Mutational analysis of a minibinder against Gimesia panareensis SUFU

The target is Suppressor of fused protein (SUFU) from Gimesia panareensis, possibly a single domain of it. Its site consists mainly of strands and adjoining loops, mixing aromatic and charged side chains.

Target sequence: MAFPNTTLVPSGGQILAHIFENRHTGLARGLFWSISIKFEPISYGGDEYTCSMMCEWIPWRLRNWLELDGRRLSVDYGEEGIESSFYLTEHDIGTHTELALRHQSENLFETQVKMVVDFYGFHNGDENPQMQIDATVALPFLGVLVIPDNLFPKPTTEQELRDVAADFIDLTSFRSSEPWRTHGSIFPPKF

Starting 65-residue binder: MILKVEVEGVVYELDWDLIADLTVDERIEFIRFKFIGPDGKALSPGTAHKVLVEMTKLYRELKGQ

Here is the predicted structure of the unmutated complex.
């Protein structure tokens, strides 16, 4: 089955950051940014499929989220710890990623991304096709995520969550933390 | 309901009620940060997706009894 010649159309996504550590491997506590883009479903083989991409573990040292304005990167997979992937039936590695952010309004950032993907989701046993993704979409920055189970010692109170965050971000640029899903807390941007 | 699955030789255990009302993407995110990957970071999106597939299969089997 050959890959359809379809242009990907962005339909949404988000920018997040999270504070993460792993004491078992010695990974020091850090602030890491992630960008995700959803695309409109594509058709191939008579079926419709959802697809999306991510660029994660970006080690930007930003205390105020407005500093995302003008940030750029151009990396191969794993450079600086940055990991990109594309989902279509399965997750494939984004072997090269270029990203540029420009503040648009409120918490929205115009996000330009180019990504090279080695596809395995469309083929069995043949040479894997490469795809180039080139997308521009306005993405909301949702906040800084703190998942207590990822941290040692585990923060259990609002003040402890604030203390964790204050090492990395200027809390005056953020609203008070809110529950995130069933497992964490997020400090949303103030705007 | 507690679900226990094995993916690529590693055992994952999770209370399905924590993710039952989430979308597929949100479930994958939850799994990613609930568990630790081999490089000391969260699970890769691909591994977390495989974990979700296996848990969903197990959940259906247990409910379909």
């Amino acid at each position: 089955m050959a890959f359809p010649n379809t242009t990907l159309v962005p339909s949404g996504g988000q920018i997040l950051a999270h504070i993460f550590e792993n004491r078992h491997t010695g990974l020091a506590r850090g602030l890491f940014w992630s960008i995700s883009i959803k695309f409109e479903p594509i058709s191939y083989g008579g079926d419709e499929y959802t697809c999306s991409m991510m660029c994660e573990w970006i080690p930007w040292r930003l205390r105020n989220w407005l500093e995302l304005d003008g940030r750029r990167l151009s990396v191969d997979y794993g450079e600086e710890g940055i990991e990109s992937s594309f989902y279509l039936t399965e997750h494939d590695i984004g072997t090269h990623t270029e990203l540029a952010l420009r503040h648009q309004s409120e918490n929205l950032f115009e996000t330009q991304v180019k990504m090279v993907v080695d596809f395995y989701g469309f083929h069995n046993g043949d040479e894997n096709p490469q795809m180039q993704i080139d997308a521009t979409v306005a993405l909301p920055f949702l906040g800084v995520l703190v998942i207590p189970d990822n941290l040692f010692p585990k923060p259990t109170t609002e003040q402890e969550l604030r203390d964790v965050a204050a090492d990395f971000i200027d809390l005056t640029s953020f609203r008070s933390s809110e529950p995130w899903r069933t497992h964490g807390s997020i400090f949303p941007p103030k705007f | 309901m507690i679900l226990k699955v094995e993916v690529e030789g590693v055992v994952y255990e999770l209370d399905w009620d924590l993710i039952a009302d989430l979308t597929v993407d949100e479930r994958i995110e939850f799994i990613r940060f609930k568990f630790i990957g081999p490089d000391g970071k969260a699970l890769s999106p691909g591994t977390a997706h495989k974990v979700l597939v296996e848990m969903t299969k197990l959940y259906r089997e247990l409910k379909g009894q």

The binder meets the site with helix 1, the following loop and helix 2. All structures are models, and all binding effects are predicted from them rather than measured. Each step mutates the best design so far, called the parent.

Step 1. Computationally, the binder carrying E26P, F30L and H49T binds far less favorably than the parent, with no reliable pose. In the parent, E26 forms a salt bridge with target R181, F30 rests on target T182 and H183, and H49 lies against target Y87 and H91. The mutations remove a charge and two rings, and proline may also distort helix 1.

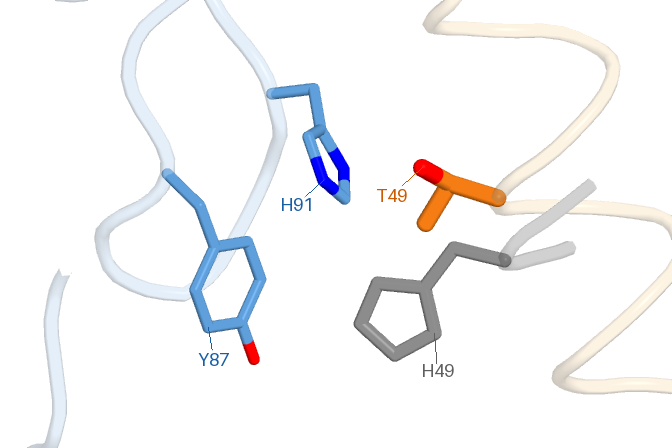
H49T near target Y87 and H91, overlaid on the parent's pose, with the old side chain gray, the new one orange and target residues blue. Dashes in these pictures mark polar contacts in a single prediction; the text counts only contacts that most of the models share.

Step 2. T23D with K41Y improves predicted binding, giving a new parent. Loop position 41 gives up its salt bridge with target E83, but tyrosine keeps the hydrogen bond to the target G81 backbone and extends packing from target W57 to L27, G81 and E83. This broader fit probably contributes, since position 23 has no persistent contact either way.

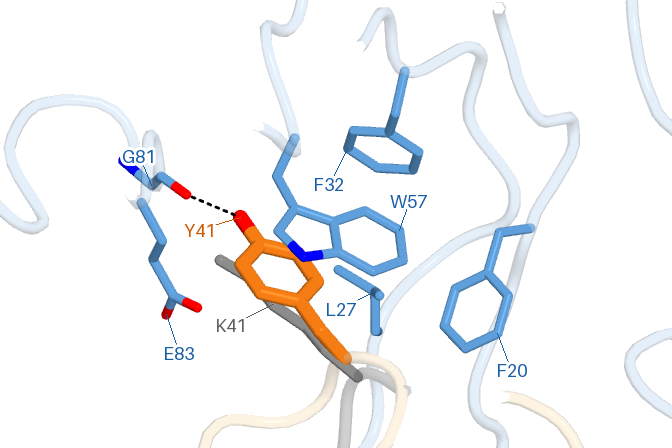
K41Y among target L27, W57, G81 and E83.

Step 3. The binder carrying E26G and F33L is predicted to underperform the parent by a wide margin and cannot be placed reliably. E26 had leaned on target R181, and F33 on target H18, F20, W57 and I147. Leucine may underfill this largely aromatic patch, while glycine may loosen helix 1.

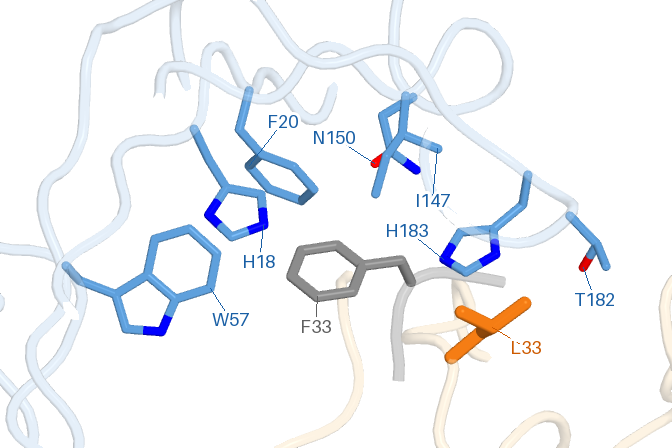
F33L near target H18, F20, W57 and I147, overlaid on the parent's pose.

Step 4. With E29Q, F33L and D39N introduced, predicted affinity falls sharply and the pose becomes uncertain. Parental E29 hydrogen-bonds to target W180 and pairs with target R181, a salt bridge that neutral glutamine cannot form. The F33 ring is also removed, whereas D39 had no lasting contact.

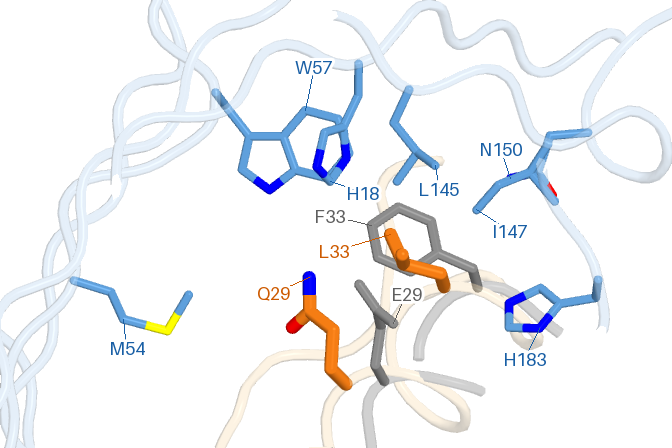
F33L and E29Q near target H18, W57, I147 and H183.

Step 5. Given E29V, F30L, R32M and P45N, the modelled binder engages the target far less readily, without a dependable pose. Uncharged side chains replace the partners of target R181 (E29) and E56 (R32). F30 had touched target H183, and P45 target H91, so several losses may combine.

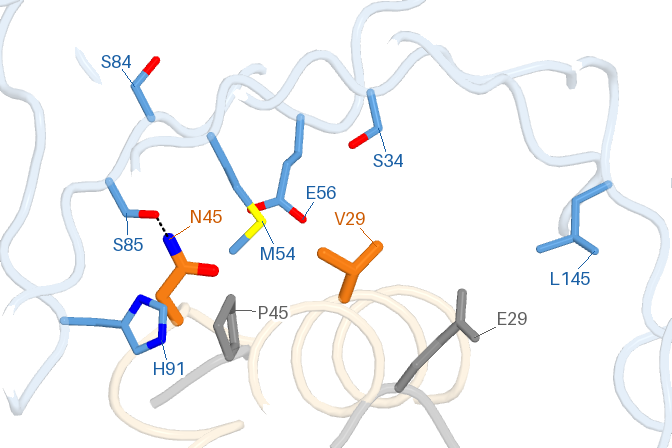
P45N and E29V near target M54, H91 and L145.

Step 6. The computed effect of E26K, I36M and Y41N is to weaken binding greatly, leaving no credible pose. Lysine would bring positive charge toward target R181, and asparagine is probably too small to cover target L27 and W57 as Y41 does. I36 had rested against target N22.

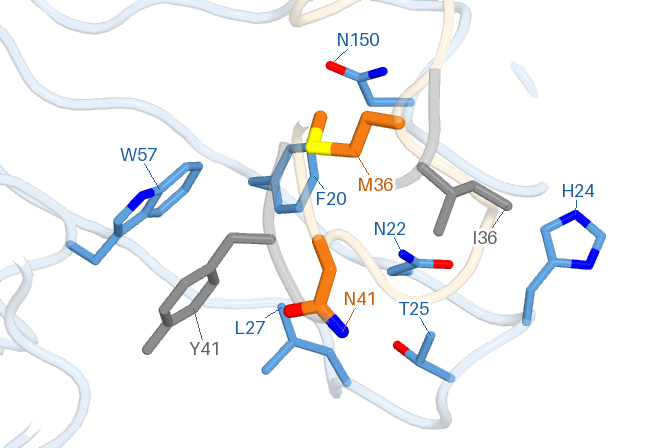
Y41N and I36M near target N22, L27 and W57, overlaid on the parent's pose.

Step 7. Computationally, E29I with F30L compares very unfavorably with the parent and yields no settled pose. Isoleucine cannot reproduce the polar bonds from E29 to target W180 and R181, and leucine removes the ring beside target H183. Either change could be responsible.

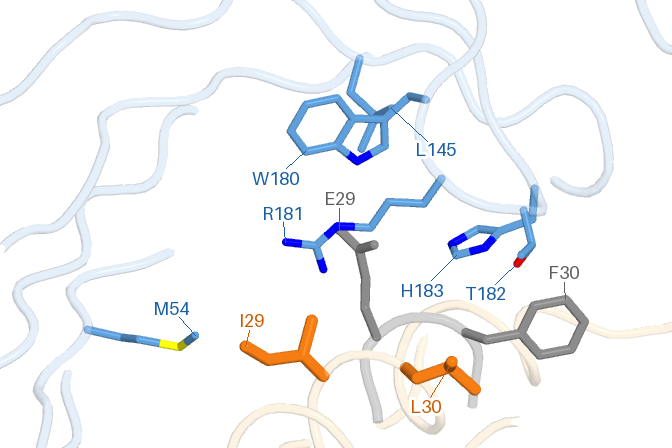
E29I and F30L near target W180, R181 and H183.

Step 8. F30Y, G37A and V53N together improve predicted binding and are carried forward. Y30 lies against target H183, as phenylalanine did, and N53 stays out of steady contact. In the binder's loop, A37 gains a backbone hydrogen bond to target N22, while G40 switches its own from target N22 to T25. Binder E29 also packs against target W180. A better-seated loop is a plausible, unproven explanation.

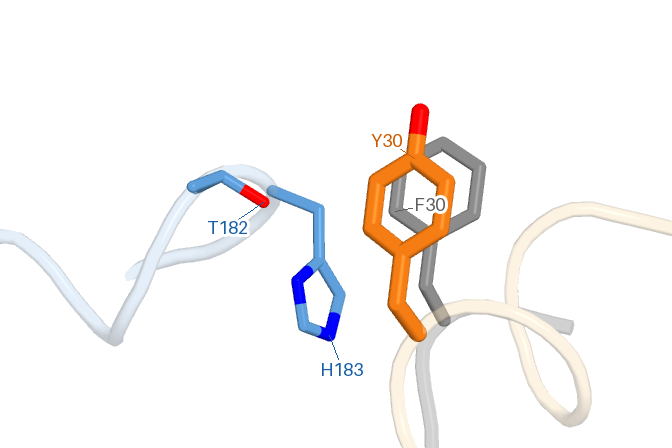
F30Y beside target T182 and H183.

Step 9. The binder carrying E29V, P38L, Y41D and P45Y falls far short of the parent in predicted binding and has no reliable pose. Valine cannot pair with target R181, and aspartate would replace the Y41 ring with a negative charge near target E83. P38 had only grazed target T25, while P45 sat against target M54 and H91.

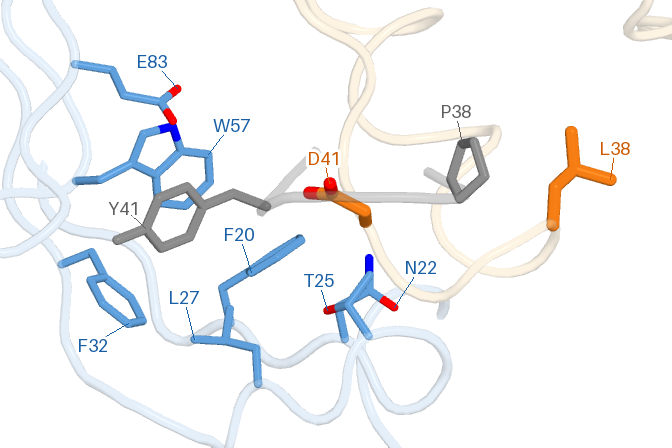
Y41D and P38L near target T25, L27, W57 and E83, overlaid on the parent's pose.

Step 10. With E26D, E29V and G46H introduced, computed affinity drops steeply and placement is uncertain. Both parental glutamates form salt bridges with target R181; valine lacks the charge, and aspartate may lack the reach. Histidine adds bulk where G46 only brushed target H91.

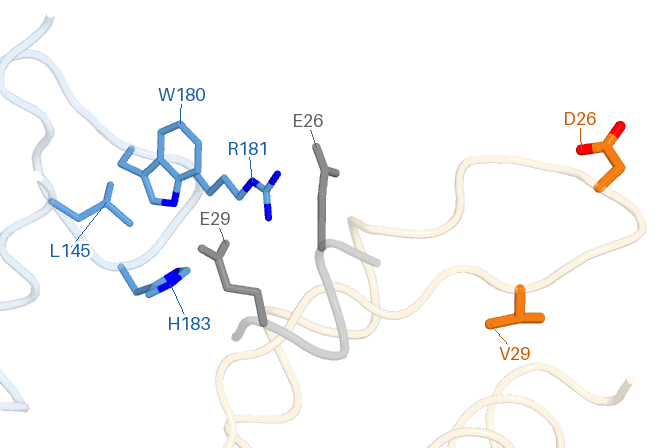
E29V and E26D near target W180 and R181, overlaid on the parent's pose.

Step 11. Given L22S, R27Q, I36L and D39N, the binder is predicted to engage the target more readily and becomes the parent. L36 lies against target F20 and N22, whereas I36 had touched target H24. Binder E29 adds packing and a hydrogen bond to target H183, and G40 regains its bond to target N22, although A42 leaves target F20. Positions 22, 27 and 39 make little or no contact, so repacking at 36 may contribute, but no mutation is tested alone.

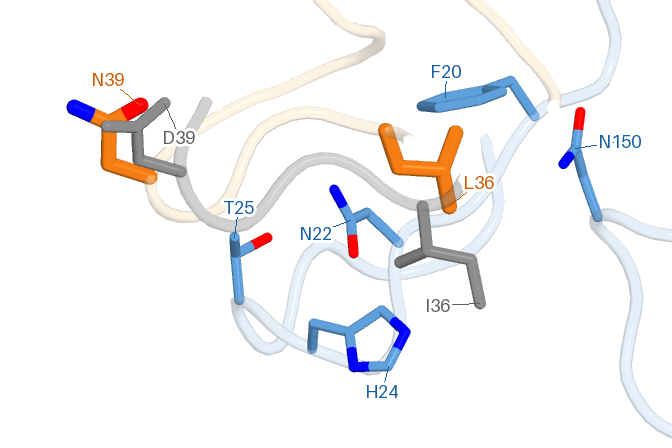
I36L and D39N near target F20, N22, H24 and T25.

Step 12. The predicted effect of E29Q, R32Y, A37N and A42Q is much weaker binding, with no trustworthy pose. The first two mutations remove the charges that pair with target R181 and E56. The others enlarge alanines lying at target N22 and W57, possibly crowding the loop.

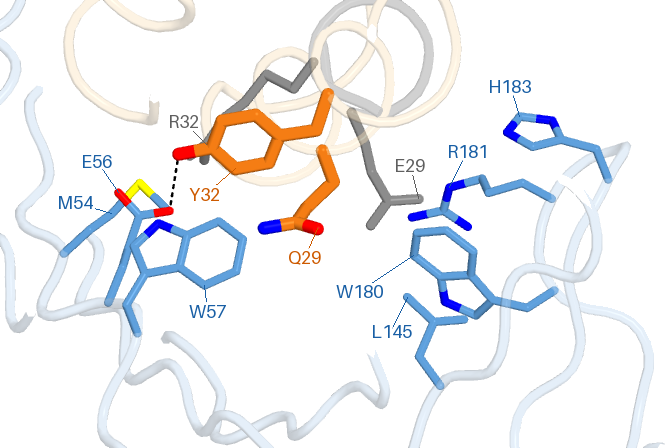
E29Q and R32Y near target E56, W180, R181 and H183.

Step 13. Computationally, the binder carrying I19F, E26R and N39L binds far less favorably than the parent. R26 still lies against target R181, but now brings a like charge and lacks the hydrogen bonds E26 made to target T182. Repulsion is a likely contributor, as positions 19 and 39 are marginal to the interface before and after.

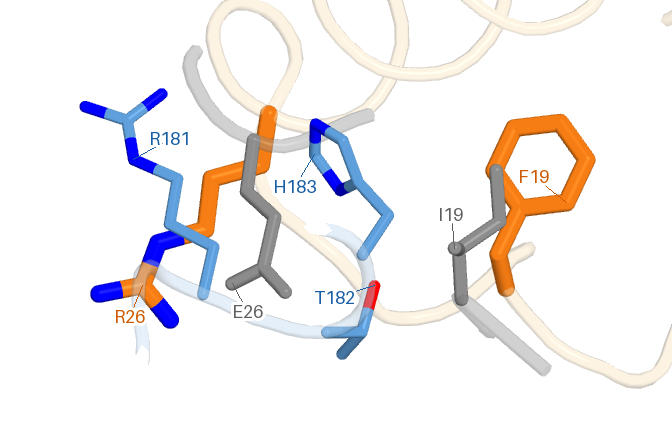
E26R and I19F near target R181, T182 and H183.

Step 14. D25E with G40T leaves predicted binding about equivalent, and the parent is retained. Either acid at 25 forms the salt bridge with target K38. T40 keeps the backbone hydrogen bond to target T25 but not to N22. Target N22 also exchanges binder A37 for N39 as a partner, and binder L36 reaches target N150, so gains may offset losses.

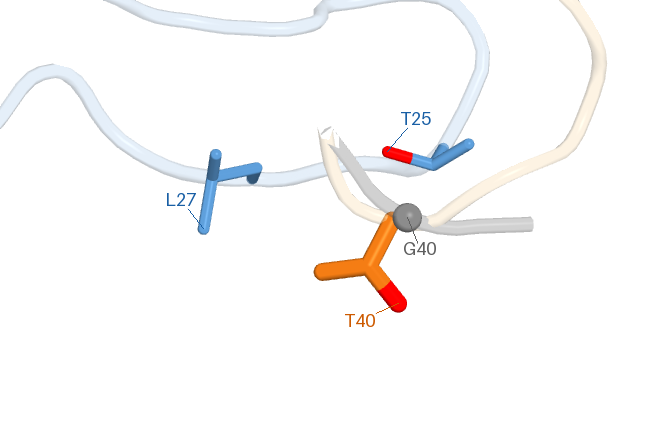
G40T beside target T25 and L27.

Step 15. The binder carrying F33Y, Y41K, P45K and G46E is predicted to underperform the parent greatly. K41 restores the salt bridge with target E83 but loses target N22, L27 and F32, and Y33 no longer packs against target W57 or N150. K45 retains the contacts with target M54 and H91, and E46 leans on H91. Binder A37, G40 and H49 lose hydrogen bonds to target N22, T25 and H91, respectively, suggesting a looser fit overall.

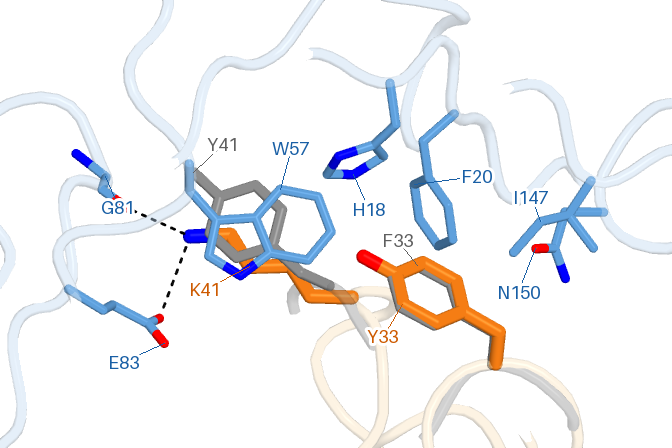
Y41K and F33Y near target F20, W57, E83 and I147.

Step 16. With L18D, Y30F and Y41R introduced, predicted affinity falls. Position 18 still only grazes target T182, and F30 keeps the contact with target H183. Like lysine, R41 pairs with target E83 but misses target N22, L27 and F32. Binder F33, L36 and A37 also lose contact with target W57, F20 and N22, respectively. The salt bridge appears a poor substitute for the tyrosine's packing.

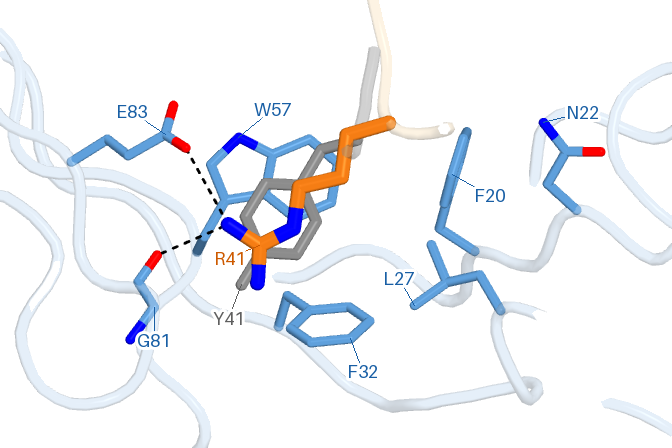
Y41R among target N22, L27, F32, W57 and E83.

The best design comes from step 11 and combines L22S, T23D, R27Q, F30Y, I36L, G37A, D39N, K41Y and V53N. It is predicted to bind far better than the starting binder, with a confidently modelled interface.

Final sequence: MILKVEVEGVVYELDWDLIADSDVDEQIEYIRFKFLAPNGYALSPGTAHKVLNEMTKLYRELKGQ

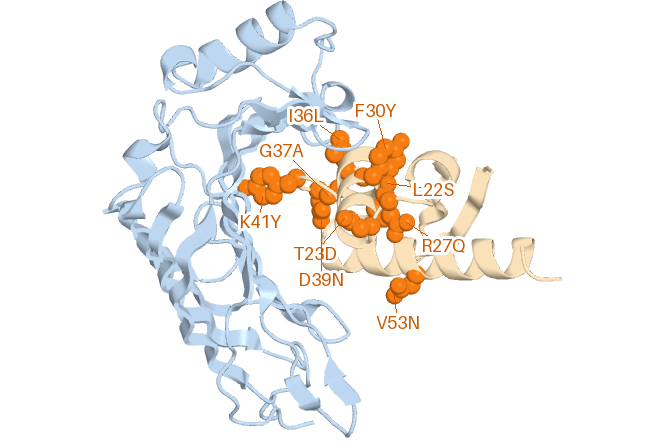
The final complex, with the target pale blue, the binder pale orange and side chains differing from the start as orange spheres.

The predictions favor a helix 1 with glutamates at 26 and 29 facing target W180 through H183, an acid at 25 for target K38, and arginine at 32 for target E56. They also favor an aromatic ring at 30 against target H183 and phenylalanine at 33 against target H18, F20, W57 and I147. In the loop, the preferred arrangement has tyrosine at 41 across target L27, F32 and W57, leucine at 36 against target F20, and backbone hydrogen bonds to target N22 and T25. On helix 2, P45 and H49 flank target H91.

The predictions disfavor positive charge near target R181, loss of the charge at 29, leucine at 30 or 33, and small or charged residues at 41. Because every step combines mutations, these preferences for individual positions remain inferences.